Fitting a two-helix minibinder to a bacterial CYTH domain-containing protein

A tyrosine on one strand of the target, a bacterial CYTH domain-containing protein, offers a broad aromatic ring for a binder to lean on. The surrounding site mixes oily side chains with charged ones, and its partner here is a 64-residue minibinder.

Target sequence: MEIERKFLVLNDDFKAKATAVHNIIQAYLVADERCTVRIRLCNDEAYLTIKGKTNEGGLSRSEYEYSVPFEEAKEMLTLCLPGYIMKQRYCVPHKGHVWEVDVFEGRHKGLVIAEVELATEDESIELPDWIGNEVTGDKRYYNSFIAGIQK

Starting binder sequence: MRRRSERELRRLRRRALAELRARLDRALDEFLASGEGDEASVRAAVARHQIISQLIRNAIEILR

Backbone model:
């Protein structure tokens, strides 16, 4: 189970504290409740992620991720559904956690979303000064919604 | 200059997924031919490949 919390951001002070920045372009070849196929370029690397339908009977399948040749991934991106996401991801250590701050580009320029992954649901975290309102669980801030796809 | 129809895009997406499946088939064949896996590792690789192949077939069907 992946546990994460999402936040809006008050300012750009996180940029000076980042230890890594990744350039991300991603989109979906298939976006259906039965199956999703996502292509992501991350710097000079590329990935394809396949998610199946989740079953309640304890046989649920979540996802399979593969490195793919970068040039092949670029060609696949030209075939994807509309609604590409372009963003820079800043990796920011803070008080024992690593924050991923996504600065969106293109048609979503101005949107900044910070995420932090937790080991447990009740793990306490110390929020950086640049963190704003929590938006965990708000579907308007999911990548699929931001991409403009209906599933 | 000619715009691709939605039907043509779905066909091209299906082709890309078929090529991915072929690549994964070759990767499994190379692993099996390497002789490096023990019996448990071989069974796990084959089972994983079968599941992934089915997911790709499902994605191709969605794109029809």
């Amino acid at each position: 189970m992946e546990i994460e919390r999402k936040f809006l951001v008050l300012n750009d002070d996180f940029k000076a504290k980042a230890t890594a920045v990744h350039n991300i372009i991603q989109a979906y070849l298939v976006a259906d409740e039965r199956c999703t196929v996502r292509i992501r370029l991350c710097n000079d690397e590329a990935y394809l992620t396949i998610k199946g339908k989740t079953n309640e009977g304890g046989l649920s399948r979540s996802e399979y991720e593969y490195s793919v040749p970068f040039e092949e991934a670029k060609e696949m991106l030209t075939l994807c559904l509309p609604g590409y996401i372009m963003k820079q991801r800043y990796c920011v250590p803070h008080k024992g956690h690593v924050w991923e701050v996504d600065v969106f580009e293109g048609r979503h320029k101005g949107l900044v979303i910070a995420e932090v992954e937790l080991a447990t649901e009740d793990e306490s975290i110390e929020l950086p000064d640049w963190i704003g309102n929590e938006v965990t669980g708000d579907k308007r801030y999911y990548n699929s919604f931001i991409a403009g796809i209906q599933k | 200059m000619r715009r691709r129809s939605e039907r043509e895009l779905r066909r091209l997406r299906r082709r890309a997924l078929a090529e991915l499946r072929a690549r994964l088939d070759r990767a499994l064949d190379e692993f099996l031919a390497s002789g490096e896996g023990d019996e448990a590792s071989v069974r796990a690789a084959v089972a994983r490949h079968q599941i992934i192949s089915q997911l790709i077939r499902n994605a191709i069907e969605i794109l029809r």

All structures and binding outcomes here are computed predictions, not measurements.

That tyrosine is the target's Tyr64. The binder's second helix starts out lying across it and reaches to target Val30, while the first helix covers target Leu48, Glu72 and Leu79. Each round alters the best design so far and is compared with it.

Q: Should aspartate in place of binder Leu12, with serine in place of Leu17, count as a gain in binding?

A: No, predicted binding falls sharply. These first-helix leucines rest on target Leu79 and Val37 respectively, and the variant has no reliable pose. Losing oily contacts is the likely cause, though neither substitution can be singled out.

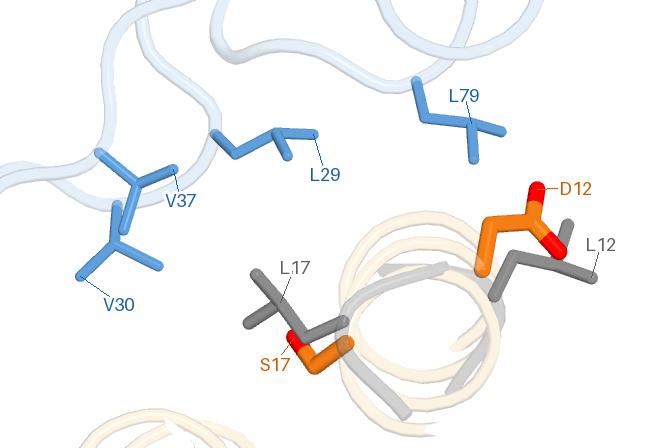
Asp12 and Ser17 laid onto the earlier pose near target Val37 and Leu79, with old side chains gray, new ones orange and target residues blue. In every panel, a dashed line is a polar contact in that particular model; a bond that most other predictions lack is treated as absent in the text.

Q: How does valine in place of binder Leu20 alter the interaction?

A: The predicted interaction is about the same. Both side chains reach target Leu48 from the first helix, so the smaller one seems to do the same job. The starting design stays.

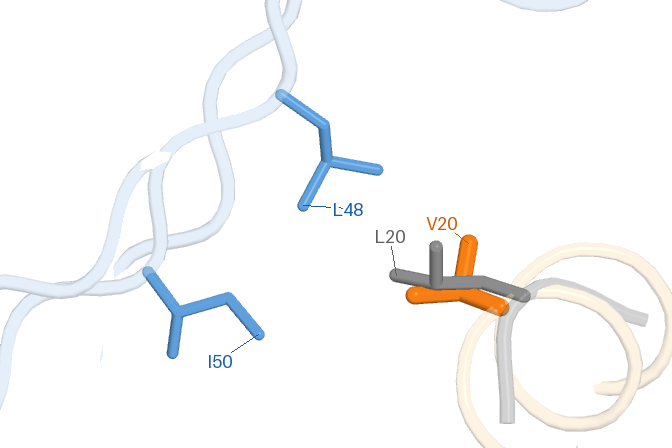
Valine in place of Leu20, beside target Leu48 and Ile50.

Q: Does arginine in place of binder Glu19 leave binding unchanged?

A: No, predicted binding goes up. The first-helix glutamate has no lasting contact, whereas arginine grazes target Glu75. A positive charge probably suits this acidic neighbour better than a negative one. Arg19 is carried forward.

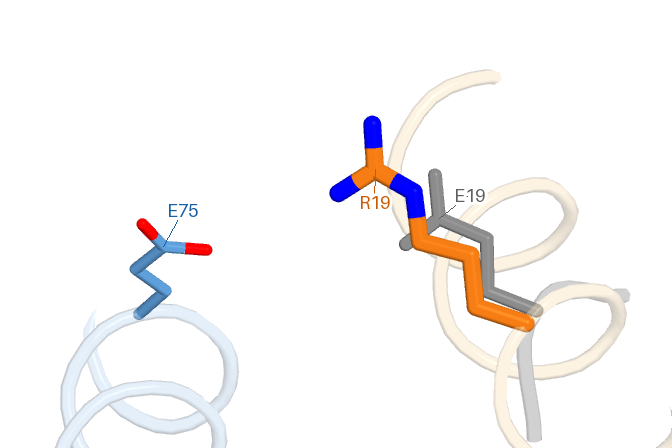
Arginine in place of Glu19, beside target Glu75.

Q: How does the binder fare with threonine in place of Ala16 and leucine in place of Arg48?

A: It is predicted to bind more weakly. Position 16 still meets target Met76, but position 48, on the second helix, keeps target Tyr64 and loses Tyr66. Binder Leu17 also loses a contact with target Leu29. Either substitution could be responsible, and both are dropped.

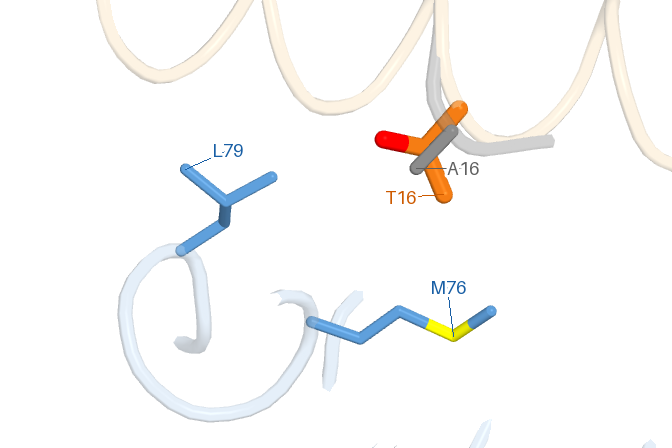
Threonine in place of Ala16, beside target Met76 and Leu79.

Q: Is tryptophan in place of binder Ile62 a gain for binding?

A: No, it brings a large predicted loss. Near the end of the second helix, tryptophan touches the same target residues as isoleucine: Val30, Asp32, Arg34 and Cys35. However, binder Leu63 comes off Val30, suggesting that the bulky ring displaces its neighbour. Ile62 stays.

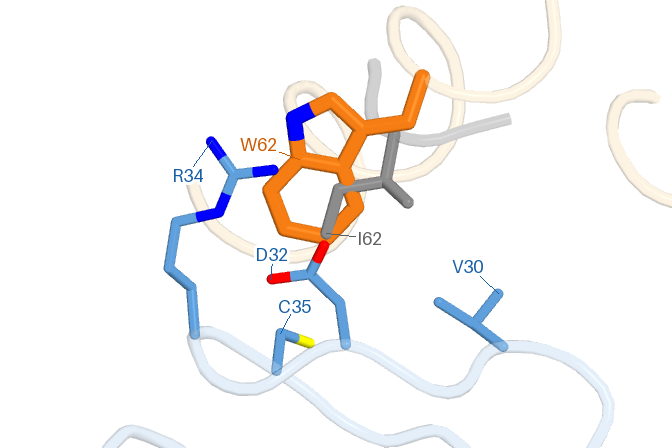
Tryptophan in place of Ile62, among target Val30, Asp32, Arg34 and Cys35.

Q: Do tyrosines in place of binder Leu9 and Leu12 leave binding unchanged?

A: No, predicted binding goes down. Both rings settle against target Leu79, which Leu12 already covers and Leu9 only brushes. Binder Arg13 gains target Leu81, while binder Leu17 loses target Leu29. These mixed changes offer no clear explanation, and the leucines stay.

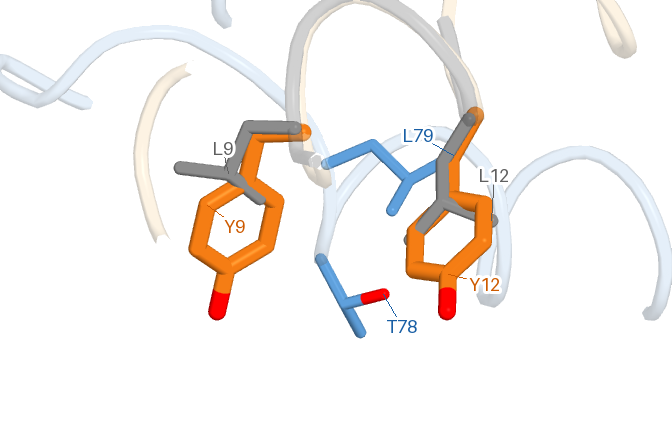
Tyrosines in place of Leu9 and Leu12, beside target Thr78 and Leu79.

Q: What does asparagine in place of binder Leu12 do to the interaction?

A: The modelled interaction is diminished. Asparagine still reaches target Leu79, but its polar amide is presumably a poorer partner for that oily side chain. Leu12 is kept.

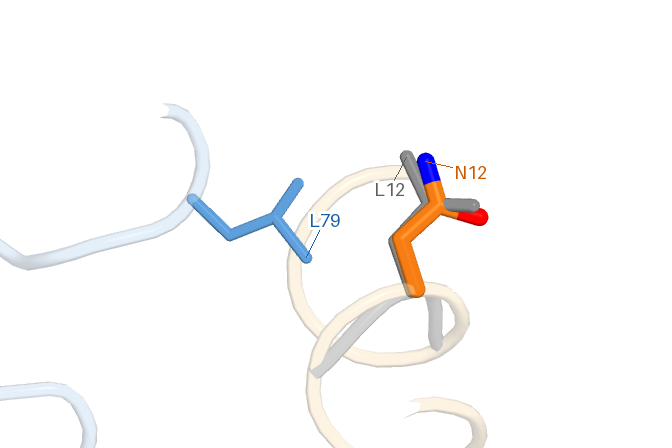
Asparagine in place of Leu12, beside target Leu79.

Q: How does the binder compare with leucine in place of Ile52 and asparagine in place of Ile62?

A: It is expected to bind far more weakly, and no dependable pose emerges. Ile52 normally sits on target Tyr64 and Tyr66, and Ile62 on the patch around target Val30. Altered branching at one site or added polarity at the other could spoil the fit. Both isoleucines remain.

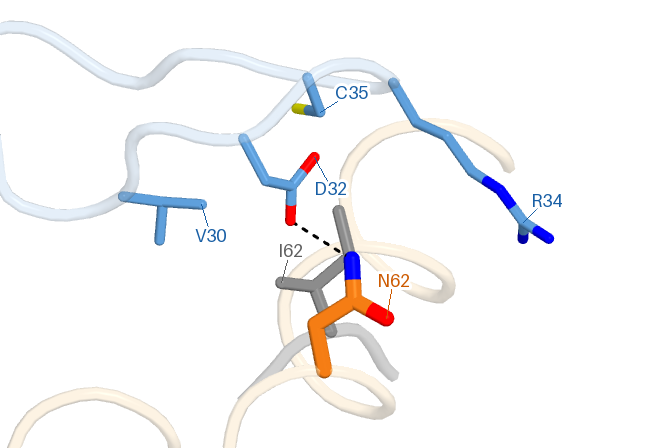
Asparagine in place of Ile62, with target Val30, Asp32, Arg34 and Cys35.

Q: With Arg19 now present, should valine in place of binder Leu20 count as a gain?

A: Yes, it gains predicted binding. Valine keeps leucine's contact with target Leu48 and adds target Met76. The same substitution is neutral alongside Glu19, so its value appears to depend on its neighbour, perhaps through how the helix sits. Val20 joins the best design so far.

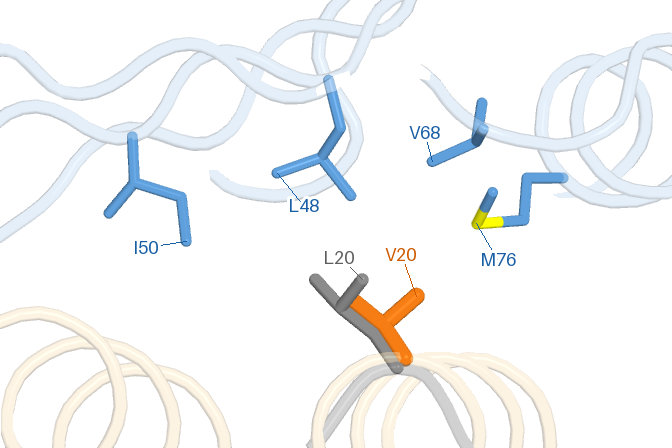
Valine in place of Leu20, among target Leu48, Ile50, Val68 and Met76.

Q: How do valine in place of binder Arg13 and methionine in place of Arg48 alter the interaction?

A: The predicted interaction is greatly diminished, leaving the binder's placement uncertain. Arg13 lies against target Leu29 and Leu79 and hydrogen bonds to the Leu79 backbone. Arg48 similarly rests on target Tyr64 and bonds to the Glu65 backbone. Neither new side chain can make such bonds, which may contribute. Both arginines stay.

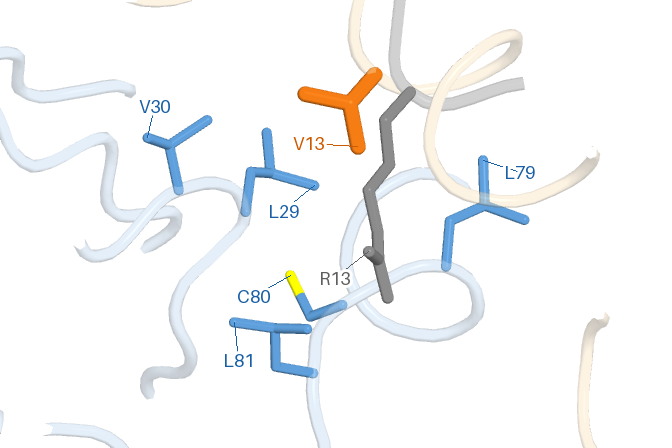
Valine in place of Arg13, near target Leu29, Leu79 and Leu81.

Q: Is binding unchanged with aspartate in place of binder Leu9?

A: No, computed binding drops. The light touch on target Leu79 disappears, although binder Arg13 picks up target Leu81. A negative charge may be unwelcome at this oily edge, and Leu9 remains.

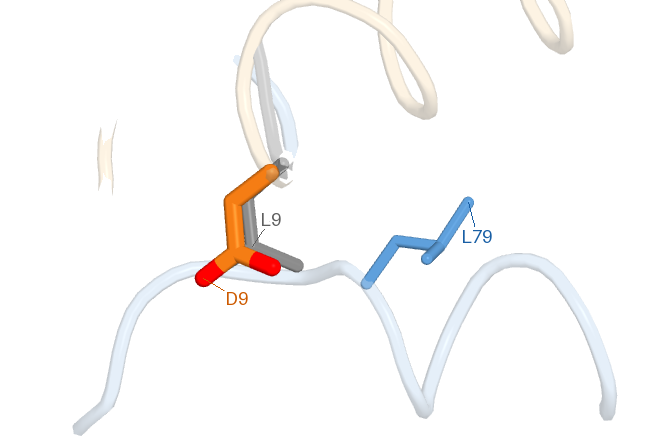
Aspartate in place of Leu9, near target Leu79.

Q: How does the binder fare with glutamine in place of Arg21 and glycine in place of Ile51?

A: It is predicted to bind more tightly. Position 21 has no persistent target contact either way. Glycine gives up most of isoleucine's contact with target Tyr64, yet binder Leu55 now reaches target Lys51 and Gly52. Removing bulk may let the second helix settle closer, but neither substitution is tested alone. Both are carried forward.

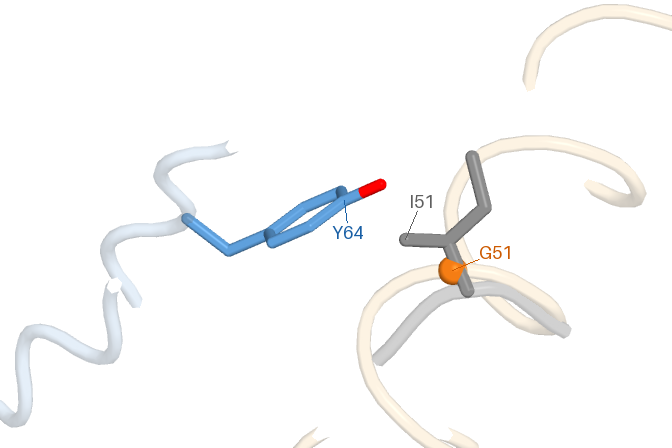
Glycine in place of Ile51, beside target Tyr64.

Q: Should phenylalanine in place of binder Arg48 count as a gain?

A: No, the prediction is roughly neutral. Phenylalanine stays on target Tyr64 but loses the hydrogen bond to the Glu65 backbone. Contact between the aromatic rings may make up the difference. Arg48 is retained.

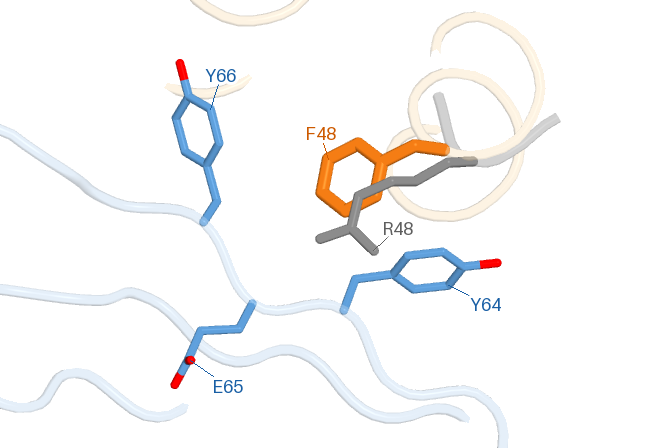
Phenylalanine in place of Arg48, beside target Tyr64, Glu65 and Tyr66.

Q: What do histidine in place of binder Val20 and glutamate in place of Leu55 do to the interaction?

A: The modelled interaction is much diminished, with no trustworthy pose. Val20 nestles against target Leu48 and Met76, and Leu55 against target Ile50, Lys51, Gly52 and Tyr64. Burying a polar ring or a charge on these largely nonpolar surfaces is probably costly. Neither substitution is kept.

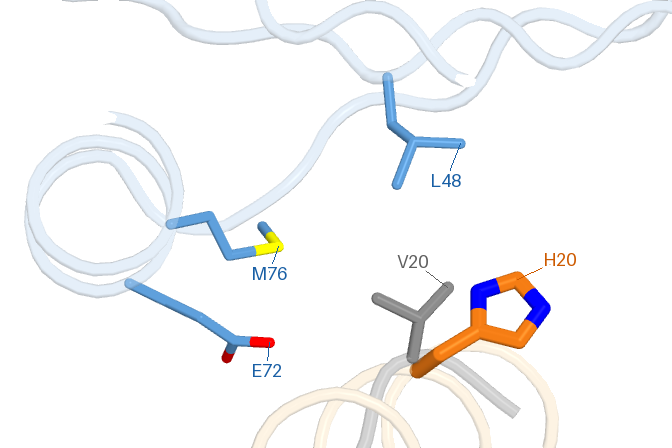
Histidine in place of Val20, laid onto the earlier pose near target Leu48, Glu72 and Met76.

Q: Do glutamate in place of binder Leu24 and threonine in place of Arg48 leave binding unchanged?

A: No, predicted binding goes down. Glutamate only skims target Tyr66, where leucine sits snugly, and threonine keeps target Tyr64 without the Glu65 bond. Binder Val20 loses target Met76, and binder Leu55 trades target Gly52 for Ser62, hinting at a shift across both helices. The pair is dropped.

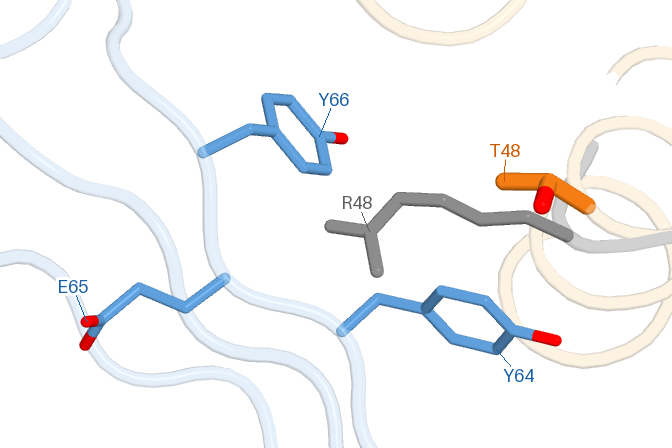
Threonine in place of Arg48, beside target Tyr64, Glu65 and Tyr66.

Q: How does glycine in place of binder Ile52 compare with the best design so far?

A: The variant is expected to bind far more weakly and cannot be placed reliably. Ile52 now bridges target Ile50 and Tyr64, so removing its side chain probably leaves a hole and may loosen the second helix. Ile52 stays.

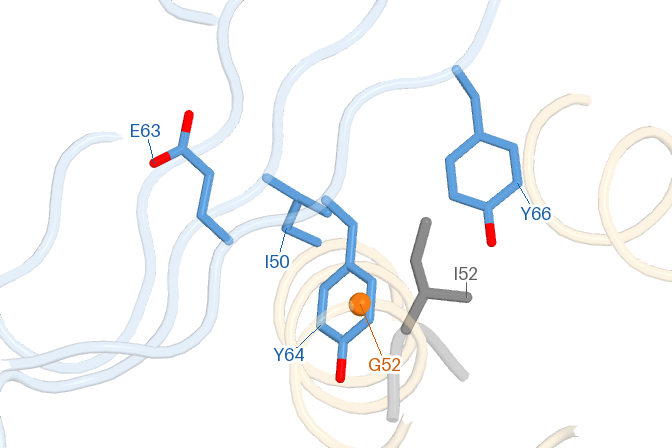
Glycine in place of Ile52, laid onto the earlier pose near target Ile50, Tyr64 and Tyr66.

Q: Is serine in place of binder Asp38, with phenylalanine in place of Arg48, a gain?

A: No, predicted binding is about the same. Position 38 lies in the binder's loop, where neither residue holds onto the target. Phenylalanine again keeps target Tyr64 and gives up the Glu65 bond. Neither substitution is adopted.

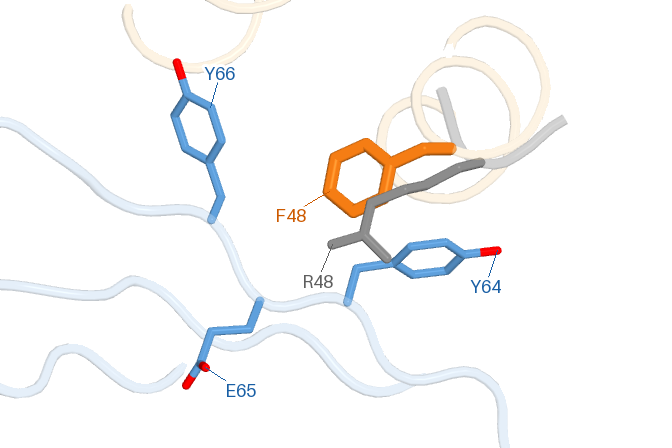
Phenylalanine in place of Arg48, with target Tyr64, Glu65 and Tyr66.

The best design overall carries Arg19, Val20, Gln21 and Gly51. It is predicted to bind far better than the start, with a confidently modelled interface in which Arg19 forms a salt bridge with target Glu75.

Final binder sequence: MRRRSERELRRLRRRALARVQARLDRALDEFLASGEGDEASVRAAVARHQGISQLIRNAIEILR

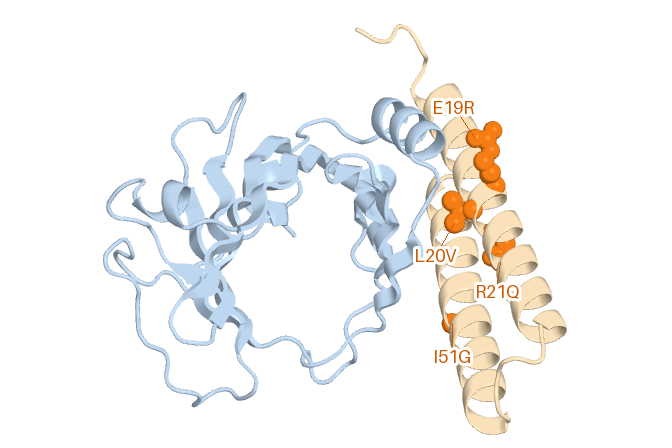
The final complex, with the target pale blue, the binder pale orange and side chains that differ from the start as orange spheres.

Against this target, the predictions favor an oily face of modestly sized side chains. On the first helix, Leu12, Leu17, Val20 and Leu24 meet target Leu79, Leu29, Leu48 and Tyr66 respectively. On the second, Ile52 and Leu55 cover target Ile50 and Tyr64, while Ile62 and Leu63 hold target Val30.

Around that face, the favored design uses arginines: Arg19 and Arg23 pair with target Glu75 and Glu72, and Arg13 bonds to the target's Leu79 backbone. Binder position 48 accepts arginine or phenylalanine against Tyr64. Glycine is favored at binder position 51, at least alongside Gln21, but strongly disfavored next door at 52. The predictions also argue against polar or acidic replacements on the oily face, tryptophan at binder position 62, and paired tyrosines at 9 and 12.